Biochemist: The target is a SWIM-type domain-containing protein from Euryarchaeota, with this sequence: MRGIWEKIEQDGALTEEFRACIERVYKDRGRKALTAVDERRVKRYLDFYVVVGHSNEYIVEEDFCTCSDFLFRGRECWHILAVRIAERTGLYESYDLWYQDVWKL

The starting minibinder is: SIRQAEDVIIAIDYEYERSIQKAIKIVRLLVKLLTETGVLNLKEYKEFKKKLSEIEKMSDKEAKEKLKVIINYLKSLVQ

Structure prediction before any mutation:
């Protein structure tokens, strides 16, 4: 699996082959991550990522997440997977403003 | 959310005793979360980011001592 993340980074694109591999390896978490990327739920505010969930927003950095699955169960949650995909493929909404400054608009 | 900050603090306390390098990463999450909620401003965020980068380069013993000071301060902001 480690090799596929390196390949995606080199390709810079979310190919159908890559999608299939993610779904096969990560199952439900992979499907949720791909859906989130496709729905533009991964956002970047300067130097950190926010993932928009159903009822919350989650901060992800370096494969760490503020969600309970990660914090208390040590799981590679779908939020982490979504950011990992988005960061390597450019499939995120980027804001050139600091997070707090966006809210001032 | 601020409610997420309480959960993150629990995770920090757990990792602080097990892996100081993991604890540092989770403290970075807390700093970003407190910035996202408006508790920390941009200037404070940049200061903590710099401090944590310096701590990451220290020996585990020295990093643990320095990180504890930051953890206690951040806890006071959440309460």
């Amino acid at each position: 699996m480690r090799g596929i993340w390196e390949k995606i980074e080199q390709d810079g694109a979310l190919t159908e082959e890559f999608r299939a591999c993610i779904e096969r390896v990560y199952k439900d978490r992979g499907r949720k991550a791909l859906t989130a990327v496709d729905e533009r739920r991964v956002k970047r505010y300067l130097d950190f990522y926010v993932v928009v969930g159903h009822s919350n927003e989650y901060i992800v950095e370096e494969d760490f997440c503020t969600c309970s699955d990660f914090l208390f169960r040590g799981r590679e949650c779908w939020h982490i997977l979504a950011v990992r995909i988005a960061e390597r493929t450019g499939l995120y909404e980027s804001y050139d403003l600091w997070y707090q400054d966006v809210w001032k608009l | 959310s601020i409610r997420q900050a309480e959960d993150v603090i629990i995770a920090i306390d757990y990792e602080y005793e097990r892996s100081i390098q993991k604890a540092i990463k989770i403290v970075r999450l807390l700093v970003k979360l407190l910035t996202e909620t408006g508790v920390l401003n941009l200037k404070e965020y940049k200061e903590f980011k710099k401090k944590l980068s310096e701590i990451e380069k220290m020996s585990d013993k020295e990093a643990k001592e320095k990180l504890k000071v930051i953890i206690n301060y951040l806890k006071s902001l959440v309460q």

Structural biologist: Every structure and every effect on binding here is a computational prediction, not a measurement.

Biochemist: Judge the binder's L40V mutant: does binding to the target drop?

Structural biologist: No, it is predicted to hold about steady. In a binder loop, the Leu40 backbone hydrogen-bonds to target Gln100, whereas valine makes no lasting contact. Binder Thr35 also leaves target Trp98, so both contacts seem dispensable. The starting design remains the parent.

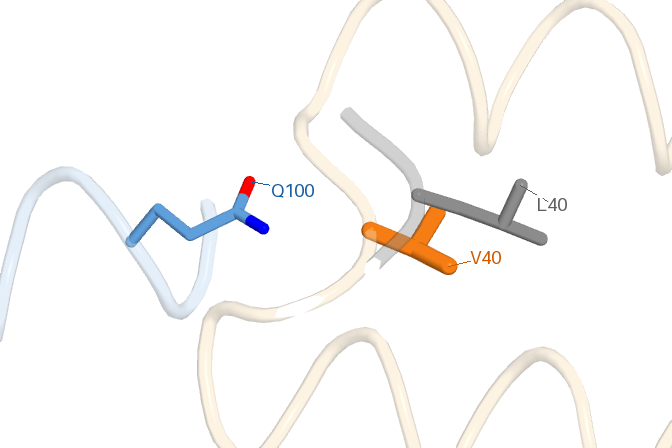
L40V beside target Gln100, with the old side chain gray, the new one orange and the target blue. The close-ups each come from a single predicted structure, whose polar contacts are dashed; the description keeps to bonds found in a majority of the models.

Biochemist: Rate L42I/Y45K as a modification to the binder.

Structural biologist: Very harmful to predicted binding. In helix 3, binder Leu42 and Tyr45 both rest on target Trp98, and the tyrosine also lies against target Asp47 and hydrogen-bonds to it. The mutant cannot be placed reliably, and this pair alone cannot show which substitution is responsible.

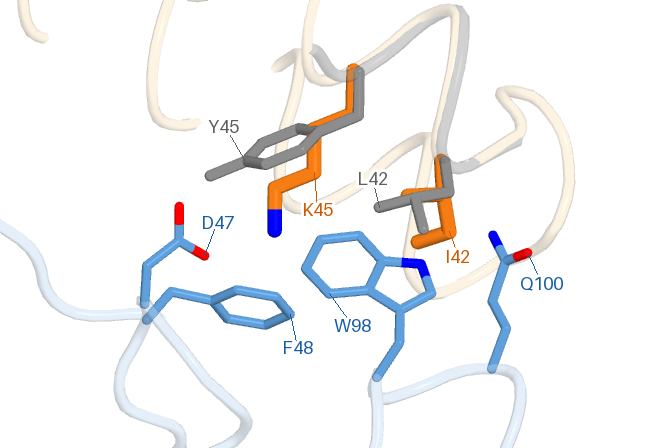
L42I/Y45K laid onto the parent's pose, with target Asp47, Phe48 and Trp98.

Biochemist: How would I26L/R28A change the interaction?

Structural biologist: It is expected to strengthen it, and this mutant becomes the parent. In helix 2, leucine keeps isoleucine's contact with target Phe64, while alanine gives up arginine's contact with target Glu61. Binder Val8 also reaches target Leu71. Leucine may fit the aromatic ring better, but neither substitution can take the credit alone.

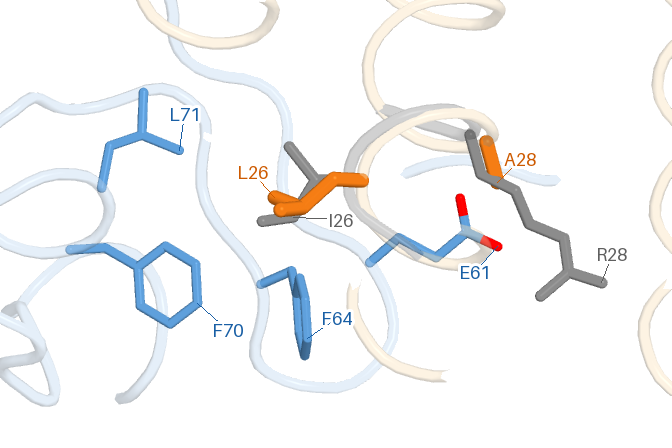
I26L/R28A with target Glu61, Phe64, Phe70 and Leu71.

Biochemist: Relative to the parent, is Y45R a tighter or a looser binder?

Structural biologist: Much looser, as modelled. Binder Tyr45 hydrogen-bonds to target Asp47 and, in this parent, lies against both it and target Phe48. Arginine offers only a salt bridge to that aspartate, which apparently cannot replace the ring's packing.

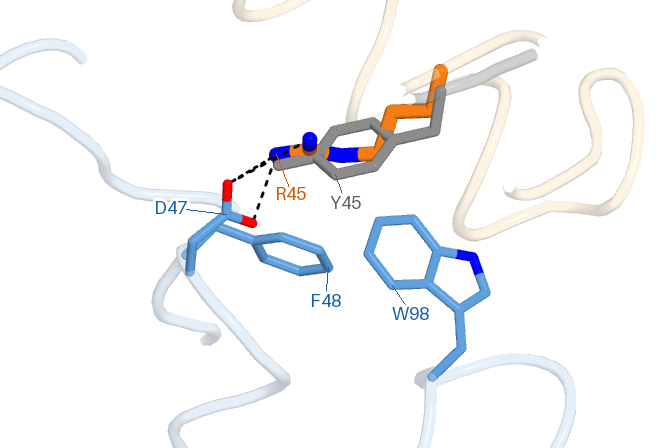
Y45R with target Asp47, Phe48 and Trp98.

Biochemist: True or false: A11Y would favor binding.

Structural biologist: False; predicted binding falls sharply. Binder Ala11, in helix 1, sits against target Leu71. Tyrosine reaches target Phe70 as well, but binder Leu29 loses target Cys65. The large ring probably disturbs a close fit nearby.

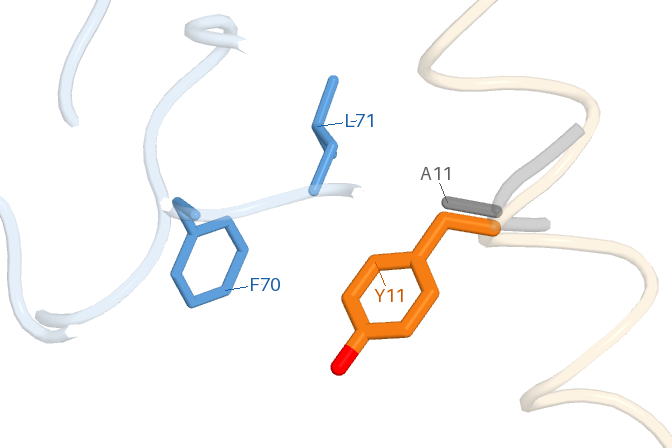
A11Y with target Phe70 and Leu71.

Biochemist: Is Y45L likely to hurt the interaction?

Structural biologist: Yes, it is predicted to hurt badly, and no dependable bound arrangement emerges. Leucine is hydrophobic, but lacks the flat ring and hydroxyl that binder Tyr45 presents to target Phe48 and Asp47. Hydrophobicity alone seems insufficient here.

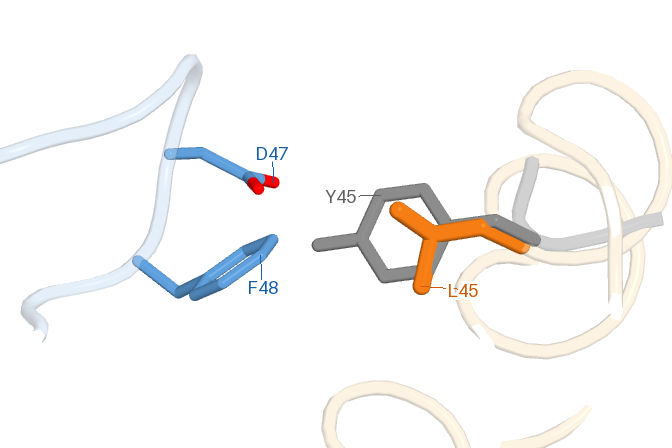
Y45L laid onto the parent's pose, with target Asp47 and Phe48.

Biochemist: Judge E36Y: does binding drop?

Structural biologist: No, predicted binding climbs, making this the new parent. Binder Glu36, in helix 2, touches target Ile59 and Tyr99 but puts its negative charge near target Glu57. Tyrosine instead hydrogen-bonds to that glutamate and nestles among the target's strand residues Tyr45, Phe48, Val50, Glu57 and Ile59. Relieved repulsion and broader packing probably both help.

In helix 3, binder Leu42 and Tyr45 gain contact with target Leu46, and that tyrosine stops packing against target Asp47. Binder Thr35 and Leu42 both leave target Trp98.

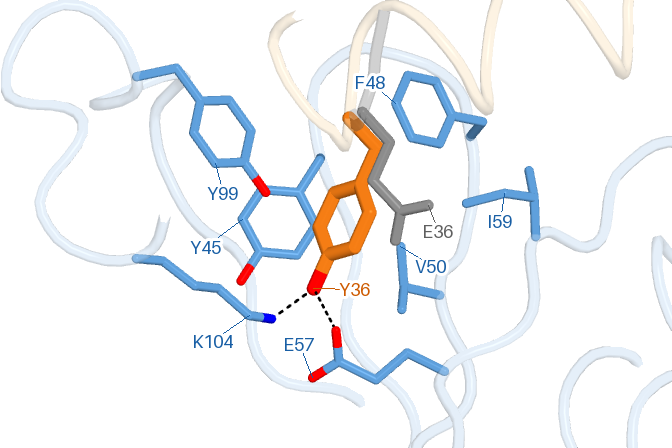
E36Y with target Tyr45, Phe48, Val50, Glu57 and Ile59.

Biochemist: Rate N41S as a modification.

Structural biologist: Most likely neutral, by the prediction, so the parent stays. Neither asparagine nor serine at this binder loop position keeps in contact with the target.

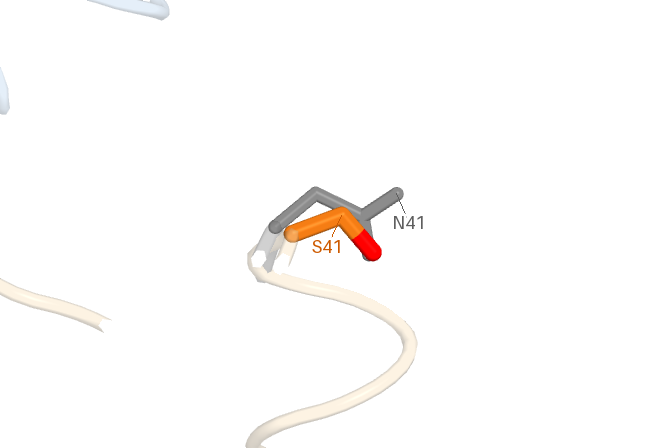
N41S, with no target residue close enough to draw.

Biochemist: How would Q4D/V8Y change the interaction?

Structural biologist: It is expected to weaken it greatly. In helix 1, binder Gln4 hydrogen-bonds to the target's Glu57 backbone and Thr66, and leans on target Tyr58. The shorter aspartate trades all that for a hydrogen bond to target Asn56. Tyrosine retains binder Val8's contacts with target Thr66 and Leu71. The lost hydrogen bonds are a plausible cause, but so is the added bulk.

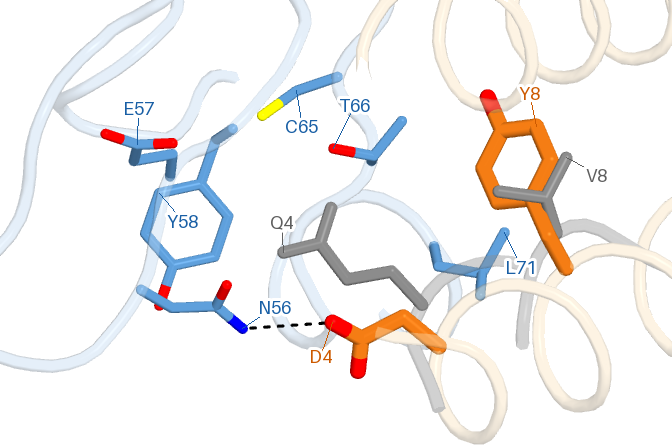
Q4D/V8Y with target Asn56, Glu57, Tyr58, Thr66 and Leu71.

Biochemist: Is K32F tighter or looser than the parent?

Structural biologist: Neither; computed affinity is about the same, so it is not kept. Binder Lys32, in helix 2, lies against target Phe48 and Glu61. Phenylalanine keeps both and adds target Ile59, with no evident benefit.

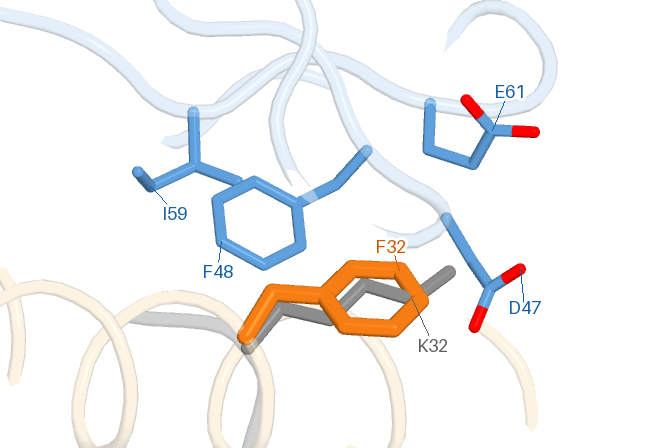
K32F with target Phe48, Ile59 and Glu61.

Biochemist: True or false: I10S would favor binding.

Structural biologist: False; modelled binding is essentially unaffected, and the parent stays. Isoleucine and serine both touch target Phe72 from helix 1, so a large hydrophobic side chain seems unnecessary there.

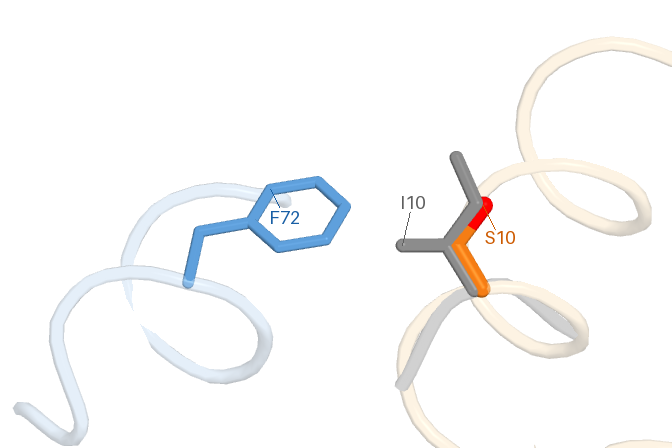
I10S with target Phe72.

Biochemist: Is V8I/L26V likely to hurt?

Structural biologist: Yes, the predicted interaction weakens. At binder position 8, isoleucine keeps target Thr66 but loses Leu71, while at 26 the shorter valine still meets target Phe64. Binder Gln4 also loses target Tyr58, though binder Lys32 gains target Ile59. Shape seems to matter even among similar hydrophobic residues, but either substitution could be responsible.

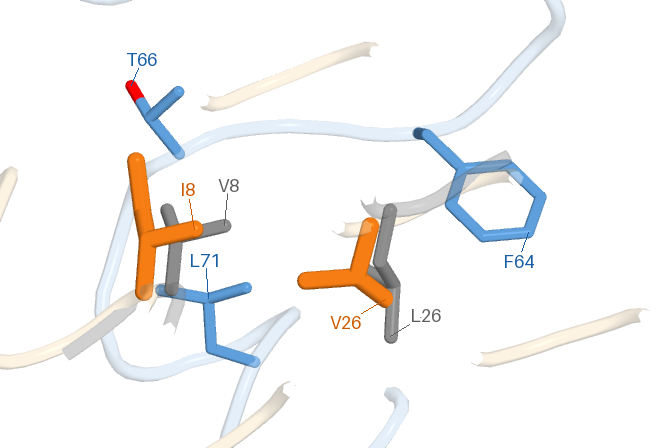
V8I/L26V with target Phe64, Thr66 and Leu71.

Biochemist: Judge K25F: does binding drop?

Structural biologist: Yes, it drops in the prediction. Binder Lys25, in helix 2, rests on target Phe64 and forms a salt bridge with target Glu62. Phenylalanine preserves only the packing. In this parent, losing the charge pair probably outweighs binder Leu42's renewed contact with target Trp98.

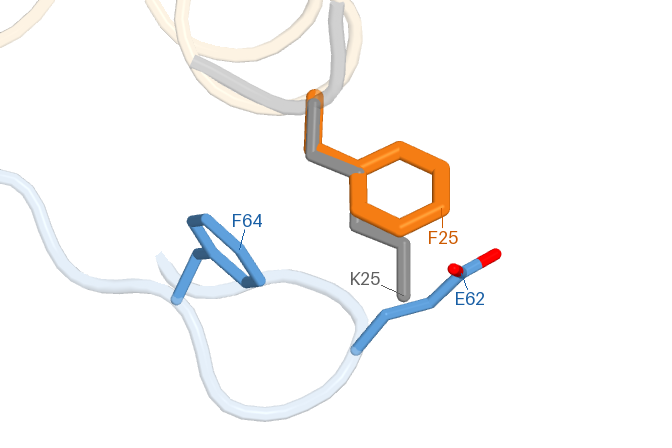
K25F with target Glu62 and Phe64.

Biochemist: How do you rate Y36I?

Structural biologist: Most likely harmful to modelled binding. Isoleucine keeps target Phe48, Val50 and Ile59 and adds Tyr99, but loses target Tyr45 and Glu57, including the hydrogen bond. Binder Lys32 gains target Ile59, and binder Thr35 and Leu42 return to target Trp98, without making up the difference. Tyrosine's reach and hydroxyl therefore appear useful beyond simply removing a negative charge.

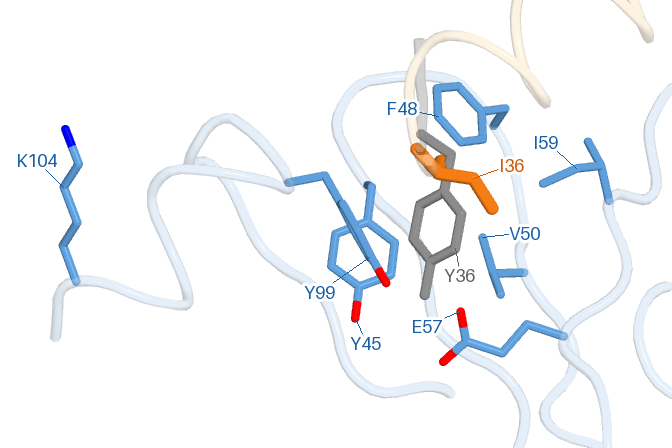
Y36I with target Tyr45, Phe48, Val50, Glu57, Ile59 and Tyr99.

Biochemist: How would K32A change the interaction?

Structural biologist: It is predicted to strengthen it, and this mutant becomes the parent. Alanine keeps lysine's contact with target Phe48 but lets go of target Glu61. Binder Lys49 switches its salt bridge from target Asp47 to Glu61, and binder Tyr45 now hydrogen-bonds to that aspartate's backbone. Since bulky phenylalanine brings no gain, a small side chain may be what permits this rearrangement.

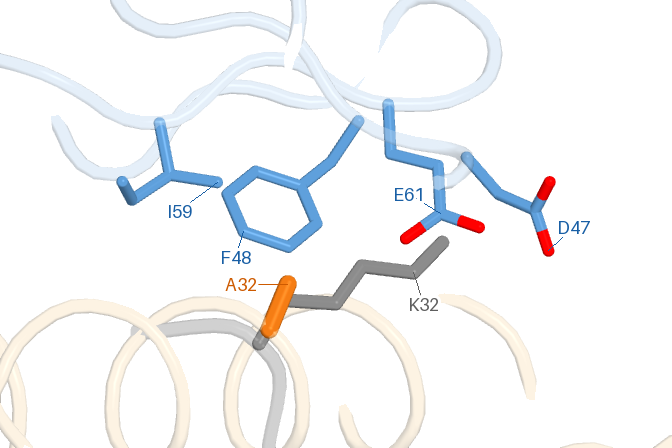
K32A with target Asp47, Phe48 and Glu61.

Biochemist: Is L42I tighter or looser than this parent?

Structural biologist: Neither; expected affinity roughly matches, so leucine stays. The side chain trades contact with target Leu46 for Leu97. That tolerance points toward Y45K as the damaging half of L42I/Y45K, although the parents differ.

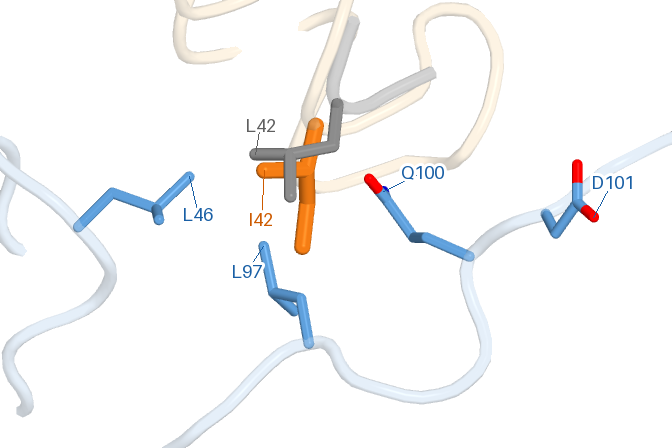
L42I with target Leu46 and Leu97.

Biochemist: True or false: T35L would favor binding.

Structural biologist: False; predicted binding hardly changes, so threonine stays. Binder Thr35, in helix 2, only grazes target Leu46 and Leu97. Leucine settles against target Phe48 and Leu97, but binder Tyr45 loses its hydrogen bond to the target's Asp47 backbone. The gain and loss may cancel.

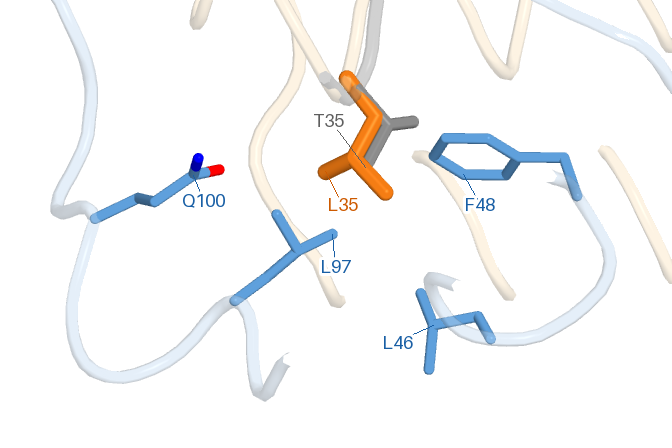
T35L with target Leu46, Phe48 and Leu97.

Biochemist: Is K25H likely to hurt?

Structural biologist: No, the computed interaction stays about the same, and the parent is retained. Histidine lies against target Phe64, as lysine does. Binder Lys25 has no salt bridge to target Glu62 in this parent, which may explain why replacing it costs less than in K25F.

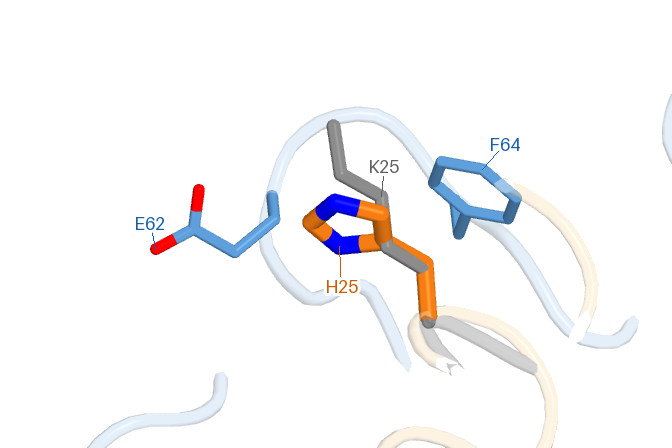
K25H with target Glu62 and Phe64.

Biochemist: Judge L29Y: does binding drop?

Structural biologist: Yes, predicted binding drops steeply. Binder Leu29, in helix 2, sits among target Ile59, Val60, Phe64, Cys65 and Thr66. The mutant's placement is too uncertain to assign contacts, but tyrosine is probably too large for this snug site.

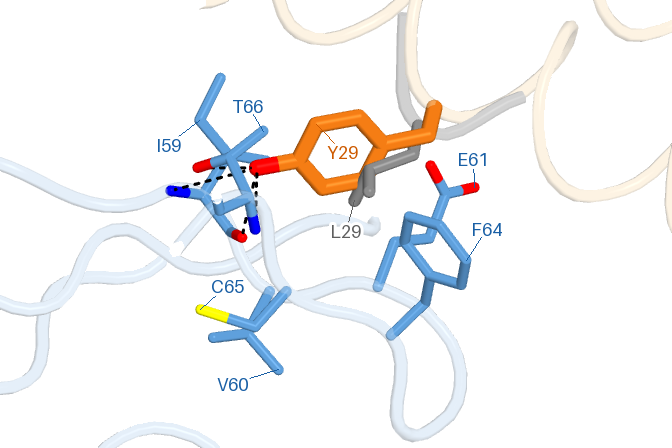
L29Y laid onto the parent's pose, with target Ile59, Val60, Phe64, Cys65 and Thr66.

Biochemist: Which design ranks best overall?

Structural biologist: The one carrying I26L/R28A/K32A/E36Y. Its predicted binding is far better than the starting design's, and its interface is modelled with confidence. Its sequence is: SIRQAEDVIIAIDYEYERSIQKAIKLVALLVALLTYTGVLNLKEYKEFKKKLSEIEKMSDKEAKEKLKVIINYLKSLVQ

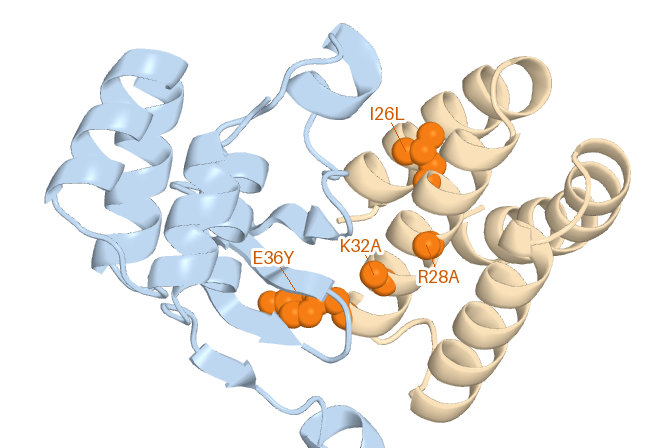
The whole final complex, with the target pale blue, the binder pale orange and side chains that differ from the start as orange spheres.

Biochemist: What does this target want from a binder?

Structural biologist: The predictions favor a closely fitted hydrophobic center on helix 2, with binder Leu29 among the target residues from Ile59 to Thr66, binder Leu26 on target Phe64 and binder Leu33 on target Ile59. They also favor tyrosines that both pack and hydrogen-bond: binder Tyr36 at target Glu57 and the neighboring strands, and binder Tyr45 at target Leu46, Asp47 and Phe48.

Alanine suits binder positions 11 and 32, the latter perhaps by letting binder Lys49 pair with target Glu61. Binder Gln4 and Val8 look worth keeping beside target Thr66, though the evidence for them, as for Leu26 and Ala28, comes from paired substitutions. Binder positions 10, 35, 40, 41 and 42 tolerate the single substitutions tried.

On the binder, the predictions argue against a large ring at 11 or 29, a negative charge at 36, replacing either interface tyrosine, and removing Lys25 where it pairs with target Glu62.